A binder at this site on bacterial holo-[acyl-carrier-protein] synthase has to cover a hydrophobic patch while accommodating the charged side chains around it, some basic and some acidic. The binder here is a 120-residue nanobody.

Target: MVGIDIVDIARISGILERHGERFLGKVFTPREIDYARGRKKSMEQSLAGRFAAKEAFMKASGRRLAFTDIEVLSQAGRPFIMFRGNRYDEVSISHEKSYAVSVVIRKDVKKGDI

Starting nanobody: QVQLVETGGGLVQAGGSLRLSCAASGNIDRILAMGWFRQAPGKQRELVAAINIMLRAHYADSVKGRFTISRDNTKGSVYLQMNSLKPEDTAVYYCAASDDMYPGSDWAYWGRGTQVTVSS

Computed backbone of the complex, before any changes:
């Protein structure tokens, strides 16, 4: 199945100002937060891309999942997802000044999987 | 703690519209989702619509296309625009809030409810 999501980066910025650590802890793992804070790019852009990827993964899975169970990591500049001990490489993240977008493909989703 | 107060209920003819409002007060920075539930006499309380702080909304099938949920994150307010009302929409409507983005059945805070009555 295919999932896609788009995120307004400015909305992430506004949420961080108002809900800060509670939003971060409910949505992102410590590794994702550390990665975002260590980027030369804006932290908000990195977080928006990962949020979009998590939403896209849920859509591709056909059900809601806990945000922190879906970990969006990077290796050699390429995103991948860790979920319940499994690695998924069929994910792409792109962004422009105002938006982040992610596409996820889950070819192996079957009735009763996950 | 968080307190929720609903307004906007009342009597309306079938085909009409109402707008419900819910104001949150107290420790509203912990609220990550808000929603509306309803309970008709003799029925179980059911989710009508929910919206999280990323403005992602979800609706019961029975209200899709007729009801619109919206949220003002800065005020901790949630709204339900109810159009094309039917007698079966008659119920007490409850505002609810959660500290999860997708709370499912676990909603931590509840309002007292507001009566909506749709006459034929």
């Amino acid at each position: 199945m295919v999932g896609i999501d788009i995120v307004d980066i400015a909305r992430i910025s506004g949420i961080l100002e108002r809900h800060g650590e509670r939003f971060l802890g409910k949505v992102f793992t410590p590794r994702e937060i550390d990665y975002a804070r260590g980027r030369k790019k804006s932290m908000e852009q990195s977080l928006a891309g990962r949020f979009a990827a998590k939403e896209a993964f849920m859509k591709a899975s056909g059900r809601r999942l806990a945000f922190t169970d879906i970990e969006v990591l990077s290796q050699a500049g390429r995103p991948f997802i860790m979920f319940r001990g499994n690695r998924y490489d069929e994910v792409s993240i792109s962004h422009e000044k105002s938006y982040a977008v992610s596409v996820v493909i889950r070819k192996d989703v079957k009735k009763g999987d996950i | 703690q968080v307190q929720l107060v609903e307004t906007g209920g009342g009597l309306v003819q079938a085909g009409g519209s109402l707008r419900l409002s819910c104001a949150a007060s107290g420790n509203i920075d912990r609220i990550l989702a808000m929603g509306w539930f309803r309970q008709a006499p003799g029925k179980q309380r059911e989710l009508v619509a929910a919206i999280n702080i990323m403005l992602r909304a979800h609706y019961a099938d029975s209200v899709k296309g007729r009801f619109t949920i919206s949220r003002d994150n800065t005020k901790g307010s949630v709204y339900l625009q109810m159009n094309s009302l039917k007698p079966e929409d008659t119920a007490v409507y409850y505002c609810a809030a959660s500290d999860d983005m997708y709370p499912g059945s676990d909603w931590a805070y509840w309002g007292r409810g507001t009566q909506v009555t749709v006459s034929s």

All structures and outcomes below are computed, not measured. Numbering runs sequentially along each chain, without an antibody scheme. Every replacement is in the nanobody, and each candidate is built on the incumbent, the best design so far.

The first candidate combines p.Arg30Lys, p.Leu55Val and p.Asp100Phe. Arg30 in CDR1 has a backbone hydrogen bond with target Arg22, Leu55 in CDR2 rests against target Arg11, and Asp100 in CDR3 forms a salt bridge with target Lys26. In predicted binding, this variant underperforms the starting design. Lys30 only grazes Arg22, Val55 still meets Arg11, and Phe100 lies against Lys26. Losing the polar interactions may be the cost, but the three effects cannot be separated.

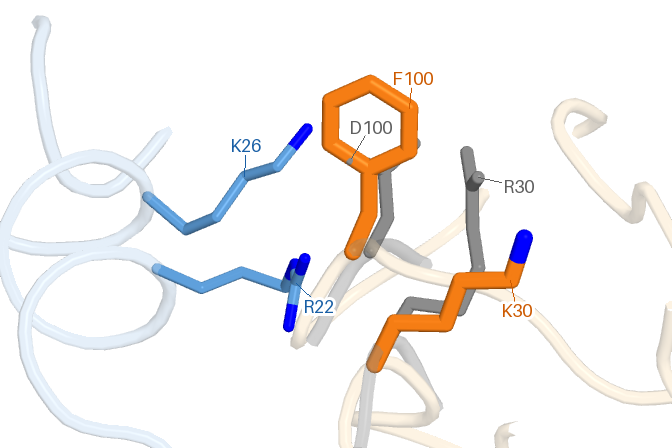
Replacements p.Arg30Lys and p.Asp100Phe beside target Arg22 and Lys26, with old side chains gray, new ones orange and target residues blue. In every panel, a dashed line is a polar contact in that particular model; some don't hold up in repeat predictions, and the text doesn't count them.

Next come p.Leu32Ala and p.Met101Ser. Leu32 touches target Lys26, while Met101 reaches from CDR3 into the target's Phe23, Val27, Phe51 and Phe67. Computed binding is far weaker than the incumbent's, and no reliable pose emerges. Shortening both side chains probably removes too much hydrophobic contact.

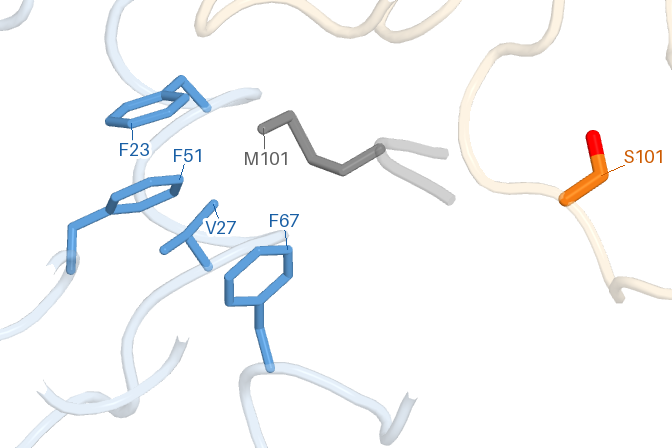
The p.Met101Ser replacement overlaid on the earlier pose, with target Phe23, Val27, Phe51 and Phe67.

Taken alone, p.Leu32Phe enlarges the CDR1 leucine beside target Lys26. It is expected to come out level with the incumbent and is not kept. The ring spreads across target His19, Arg22, Phe23 and Lys26, but binder Ile53 loses His19, so gains and losses may cancel.

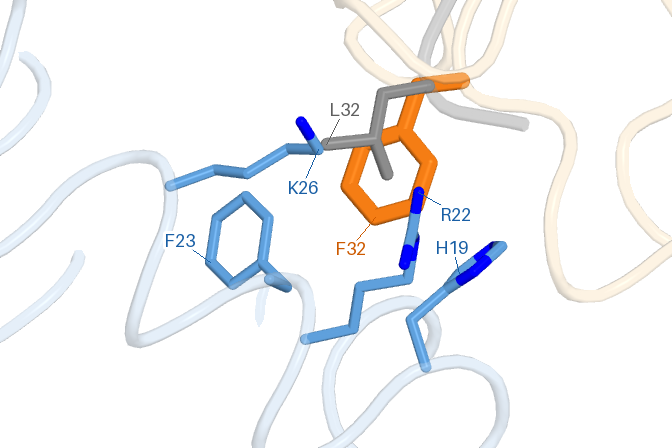
The p.Leu32Phe replacement with target His19, Arg22, Phe23 and Lys26.

In CDR3, p.Tyr102Lys removes a ring that hydrogen-bonds to target Glu55 and also contacts Arg64 and Phe67. The modelled complex seems just as tightly bound, so the incumbent stays. Lys102 touches target Ala66, binder Pro103 picks up Arg64, and binder Arg56 exchanges its Glu55 salt bridge for packing against target Phe51 and Glu55. Neighbours apparently compensate.

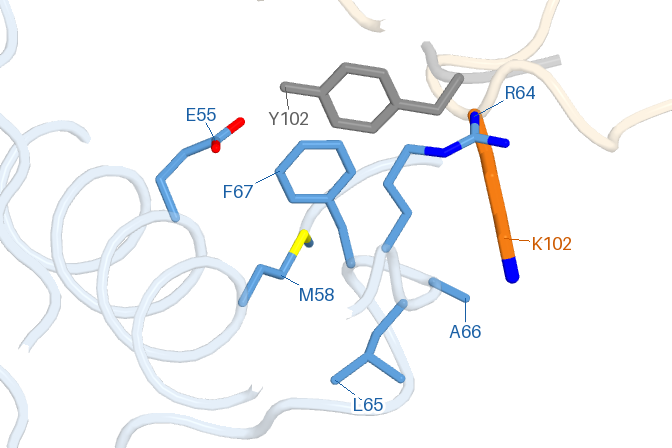
The p.Tyr102Lys replacement with target Glu55, Arg64, Ala66 and Phe67.

One position along, p.Pro103Ser replaces a proline with no persistent target contact. The calculations indicate that it favors complex formation, and it becomes the incumbent. Serine makes no lasting contact either. Binder Arg56 now lies against target Phe51 and Glu55, while its Glu55 salt bridge disappears, as do the links from binder Asp100 to target Lys26 and binder Tyr102 to Glu55. These contacts do not explain the gain, though a freer loop backbone might.

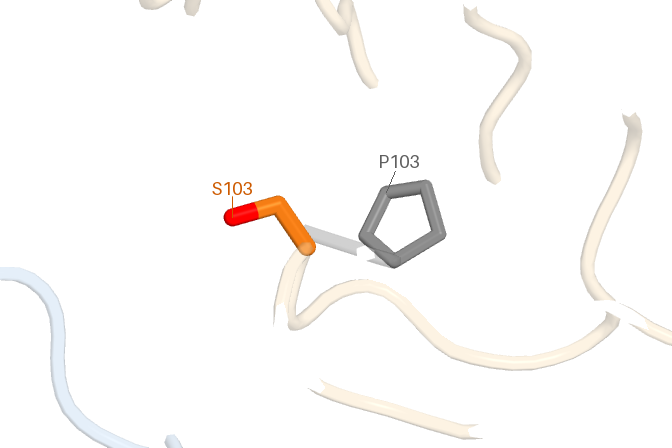
The p.Pro103Ser replacement, with no target residue near enough to draw.

The replacement p.Arg30Ser shortens the arginine lying along target Arg22. Predicted binding is about unchanged, and the incumbent stands. Serine hardly reaches Arg22, suggesting that contact between two positive side chains is worth little.

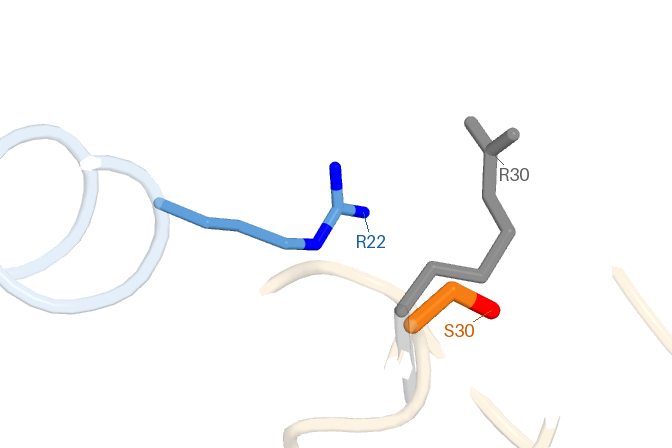
The p.Arg30Ser replacement with target Arg22.

Now take p.Asp29Tyr, p.Arg56Glu and p.Asp100Gly. Asp29 has backbone hydrogen bonds with target His19 and Arg22, and Asp100 brushes target Lys26. Arg56, in CDR2, pairs with target Asp5 and hydrogen-bonds to the backbone of target Ile6. Predicted binding falls far short of the incumbent's, with no dependable pose. Reversing a charge beside target acids is a plausible cause, although the other replacements may contribute.

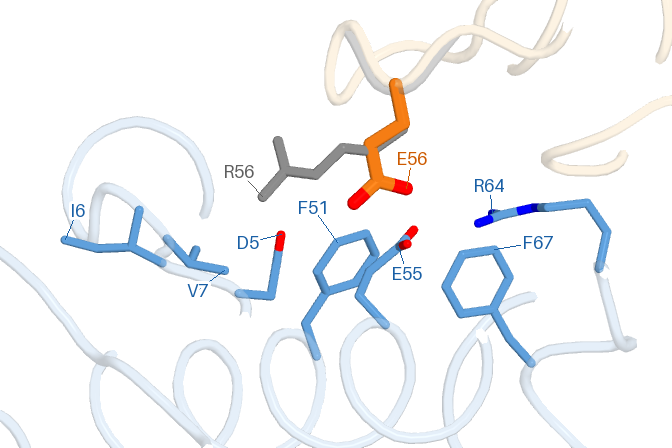
The p.Arg56Glu replacement overlaid on the earlier pose, with target Asp5, Ile6, Phe51 and Glu55.

Within CDR1, p.Asp29Gly, p.Arg30Tyr and p.Leu32Glu alter residues that together contact target His19, Arg22 and Lys26. Computed binding is much weaker than the incumbent's, and the nanobody cannot be placed with confidence. Glutamate may be costly to bury where leucine sat, and glycine may loosen the loop.

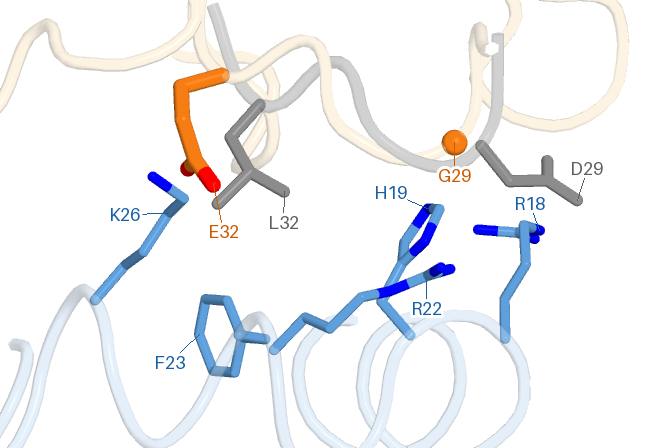
Replacements p.Leu32Glu and p.Asp29Gly with target Arg18, His19, Arg22, Phe23 and Lys26.

By itself, p.Arg56Glu changes the residue that engages target Asp5, Ile6, Phe51 and Glu55. It is expected to come out behind the incumbent. Glutamate retains the packing against Phe51 and Glu55, but loses the salt bridge and backbone hydrogen bond. Its carboxylate sits near both target acids, which probably repel it.

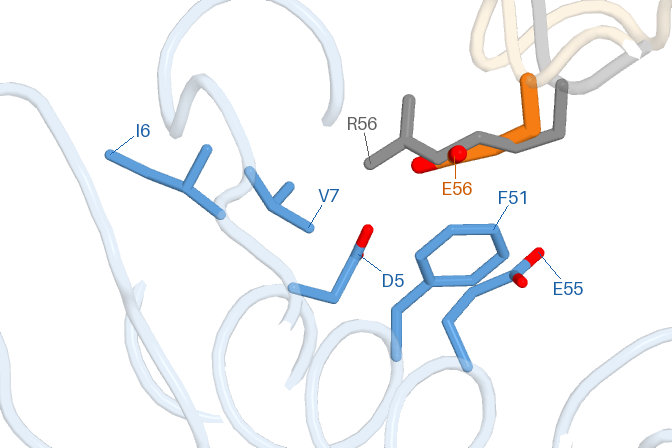
The p.Arg56Glu replacement with target Asp5, Ile6, Val7, Phe51 and Glu55.

The pair p.Asn52Thr and p.Ser103Ile changes an asparagine that skims target Phe67 and a serine without a stable partner. The modelled complex seems more loosely bound. Thr52 has no lasting contact, Ile103 meets target Arg64, and binder Asp99 gains a salt bridge with target Arg22. Binder Arg56 loses its packing against target Phe51 and Glu55, which may outweigh those additions.

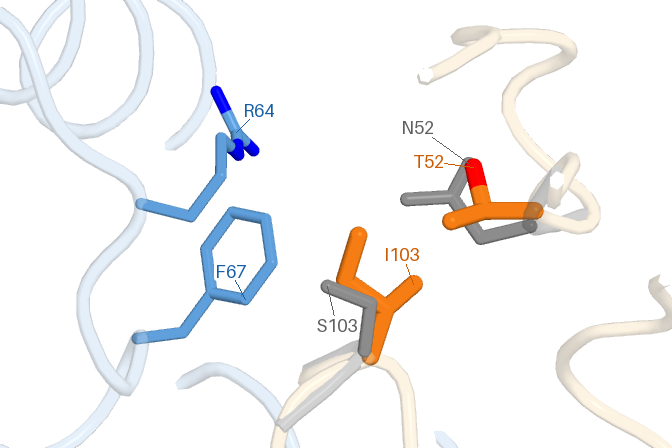
Replacements p.Ser103Ile and p.Asn52Thr with target Arg64 and Phe67.

Another candidate carries p.Ile53Val, p.Arg56Gly and p.Asp100Leu. Ile53 nestles against target Ile15, His19 and Phe23, Arg56 holds target Asp5 and Ile6, and Asp100 just reaches target Lys26. The calculations strongly disfavor complex formation relative to the incumbent and yield no trustworthy pose. Deleting the arginine side chain is a likely contributor, though it is not isolated here.

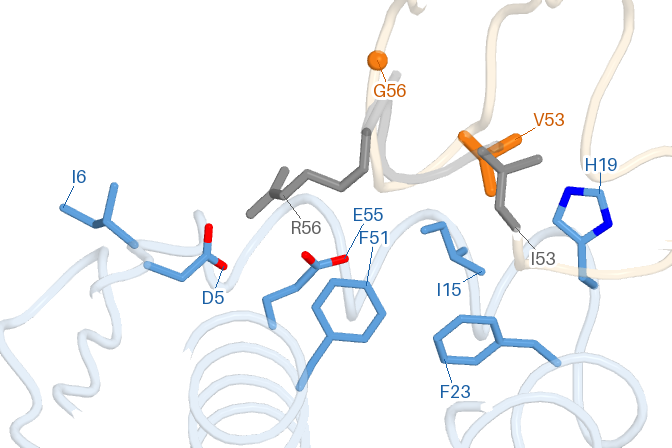
Replacements p.Ile53Val and p.Arg56Gly with target Asp5, Ile6, Ile15, His19 and Phe23.

Combining p.Arg30Ser, p.Asn52Thr and p.Ile53Val changes the neighbours of target Arg22, Phe67 and the Ile15 patch, respectively. Predicted binding is reduced. Ser30 scarcely meets Arg22, which binder Leu32 now touches, Thr52 has no regular partner, and Val53 keeps isoleucine's. Since p.Arg30Ser alone is about neutral, suspicion falls on the CDR2 replacements.

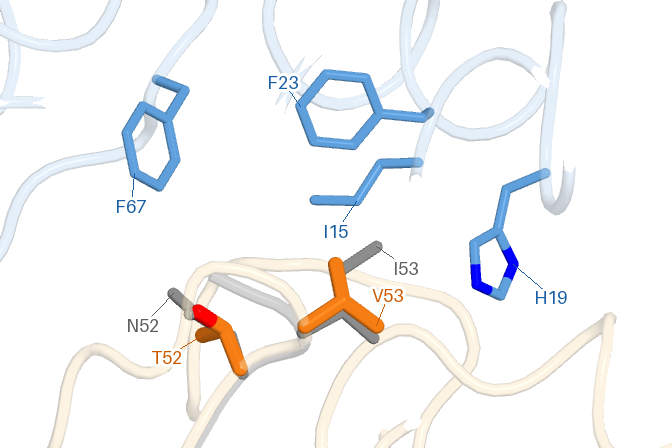
Replacements p.Ile53Val and p.Asn52Thr with target Ile15, His19, Phe23 and Phe67.

Back in CDR1, p.Asp29Thr and p.Arg30Asp replace the aspartate with backbone bonds to target His19 and Arg22, and the arginine resting on Arg22. Predicted binding parallels that of the incumbent, which stays. Asp30 forms a salt bridge with Arg22, while Thr29 keeps only the His19 bond, so one interaction may simply offset another.

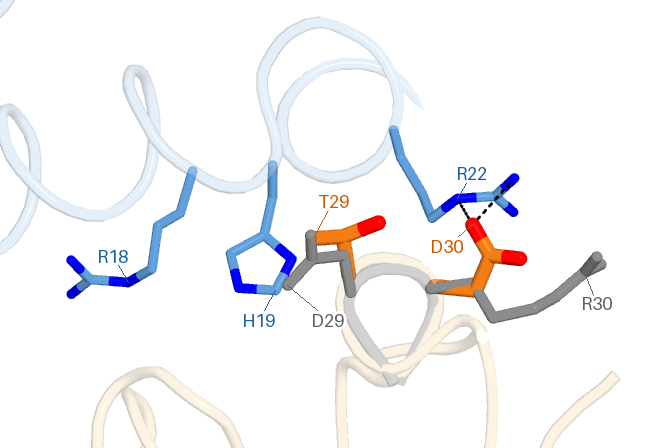
Replacements p.Asp29Thr and p.Arg30Asp with target Arg18, His19 and Arg22.

With p.Leu32Phe and p.Leu55Phe, two leucines become aromatic, the first beside target His19 and Lys26, the second beside target Arg11. Computed binding is stronger, making this the incumbent. Phe32 adds target Arg22 and Phe23 to its contacts, Phe55 stays on Arg11, and binder Asp99 gains a backbone hydrogen bond with Lys26. Aromatic faces suit arginine, and Phe32 alone was neutral on an earlier background, so Phe55 or the combination may be responsible.

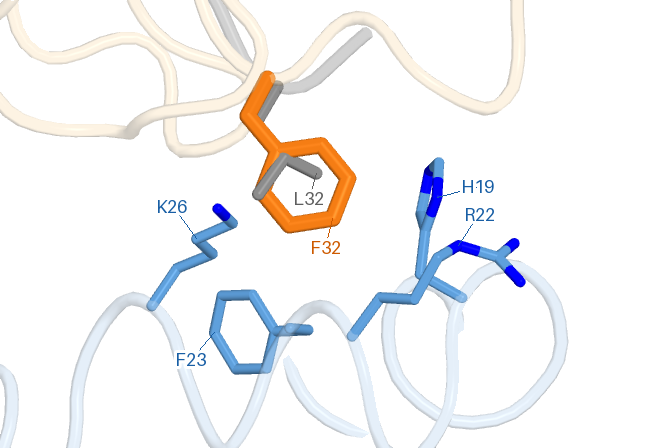
The p.Leu32Phe replacement among target His19, Arg22, Phe23 and Lys26.

Next, p.Arg56His replaces the arginine bonded to target Asp5 and Ile6. It is expected to come out far behind the incumbent. Histidine hydrogen-bonds to Asp5 and touches target Glu55, but the salt bridge and Ile6 bond vanish, and binder Tyr102 leaves target Leu65 and Ala66. A shorter, mostly neutral side chain apparently cannot do arginine's job.

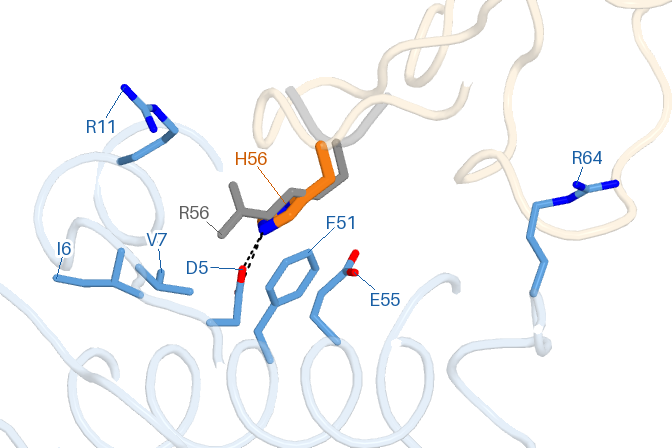
The p.Arg56His replacement with target Asp5, Ile6, Phe51 and Glu55.

The replacements p.Ala33Leu in CDR1 and p.Ser105Glu and p.Ala108Asp in CDR3 all involve residues without sustained target contact. The modelled complex seems more tightly bound, and all three carry forward. None of the new residues engages the target steadily. Binder Arg30 and Asp99 gain backbone hydrogen bonds with target Arg22 and binder Ile53 regains target His19, while backbone bonds to His19 and Lys26 lapse. The cause is unclear, but loop shape or long-range attraction to the site's basic residues could contribute.

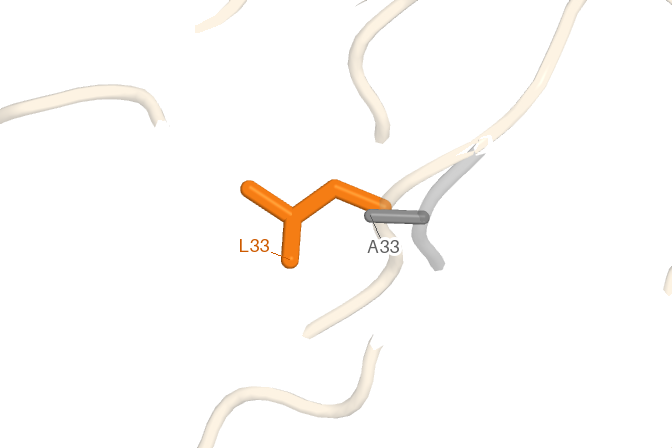
The p.Ala33Leu replacement, with no target residue within drawing range.

Consider p.Arg30Gly with p.Phe32Met. Arg30 has a backbone bond with target Arg22, and Phe32 covers target His19, Arg22, Phe23 and Lys26. The calculations indicate that this pair strongly disfavors complex formation. Gly30 hardly contacts Arg22, Met32 keeps only His19 and Arg22, and binder Met101 loses Phe23. Thinner packing and a more mobile loop could both be involved.

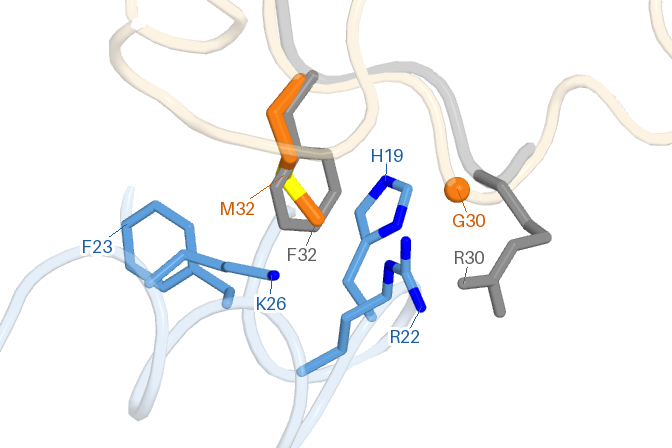
Replacements p.Phe32Met and p.Arg30Gly with target His19, Arg22, Phe23 and Lys26.

Pairing p.Phe32Ile with p.Arg56His changes that same ring and the arginine at target Asp5 and Ile6. Predicted binding is greatly reduced. Ile32 merely brushes target Lys26, while His56 hydrogen-bonds to target Asp5 and Glu55 without a salt bridge. Histidine alone already brings a large loss, so isoleucine's share is uncertain.

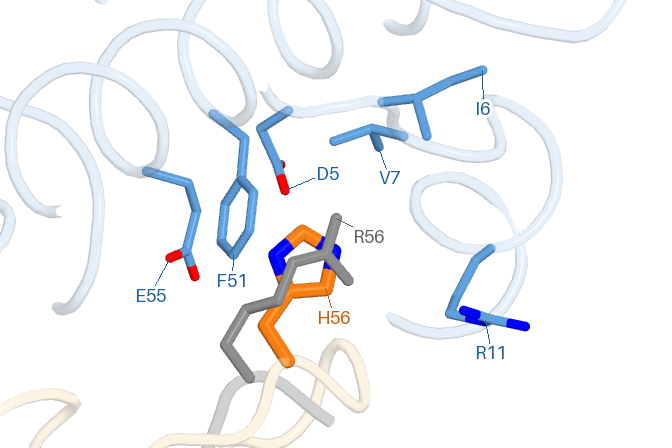
The p.Arg56His replacement with target Asp5, Ile6, Arg11, Phe51 and Glu55.

The best design overall carries p.Leu32Phe, p.Ala33Leu, p.Leu55Phe, p.Pro103Ser, p.Ser105Glu and p.Ala108Asp. It is predicted to bind far better than the start, with a confidently modelled interface.

Final nanobody: QVQLVETGGGLVQAGGSLRLSCAASGNIDRIFLMGWFRQAPGKQRELVAAINIMFRAHYADSVKGRFTISRDNTKGSVYLQMNSLKPEDTAVYYCAASDDMYSGEDWDYWGRGTQVTVSS

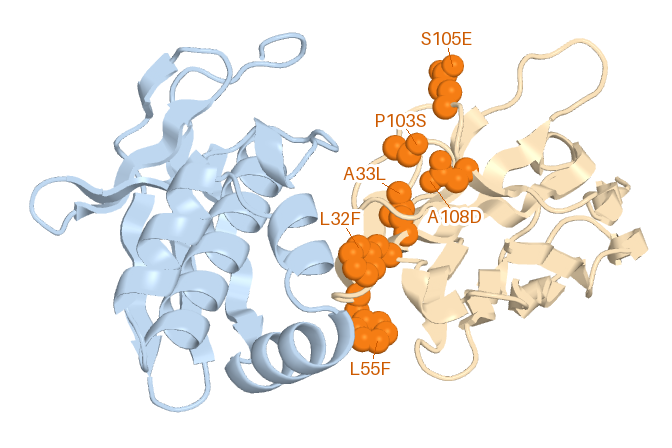
The whole final complex, with the target pale blue, the binder pale orange and side chains that differ from the start as orange spheres.

For this target, the predictions favor a hydrophobic centre, with binder Ile53, Met54 and Met101 covering target Ile12, Ile15, Phe23, Val27, Phe51 and Phe67. That reading rests largely on contacts, since Met54 is never varied and the other two never alone. The clearest preference is for binder Arg56, whose length and positive charge suit target Asp5 and the Ile6 backbone. Phenylalanines at binder positions 32 and 55 are favored together, against the target's His19 to Lys26 stretch and Arg11, respectively. So are binder Ser103, which ends up with a backbone hydrogen bond to target Arg64, and binder Leu33, Glu105 and Asp108 as a group.

Binder positions 30 and 102 appear to tolerate some change. The predictions argue against glutamate or histidine at 56, and against combinations that strip hydrophobic bulk from 32, 53 or 101 or put glycine at 29, 30 or 56.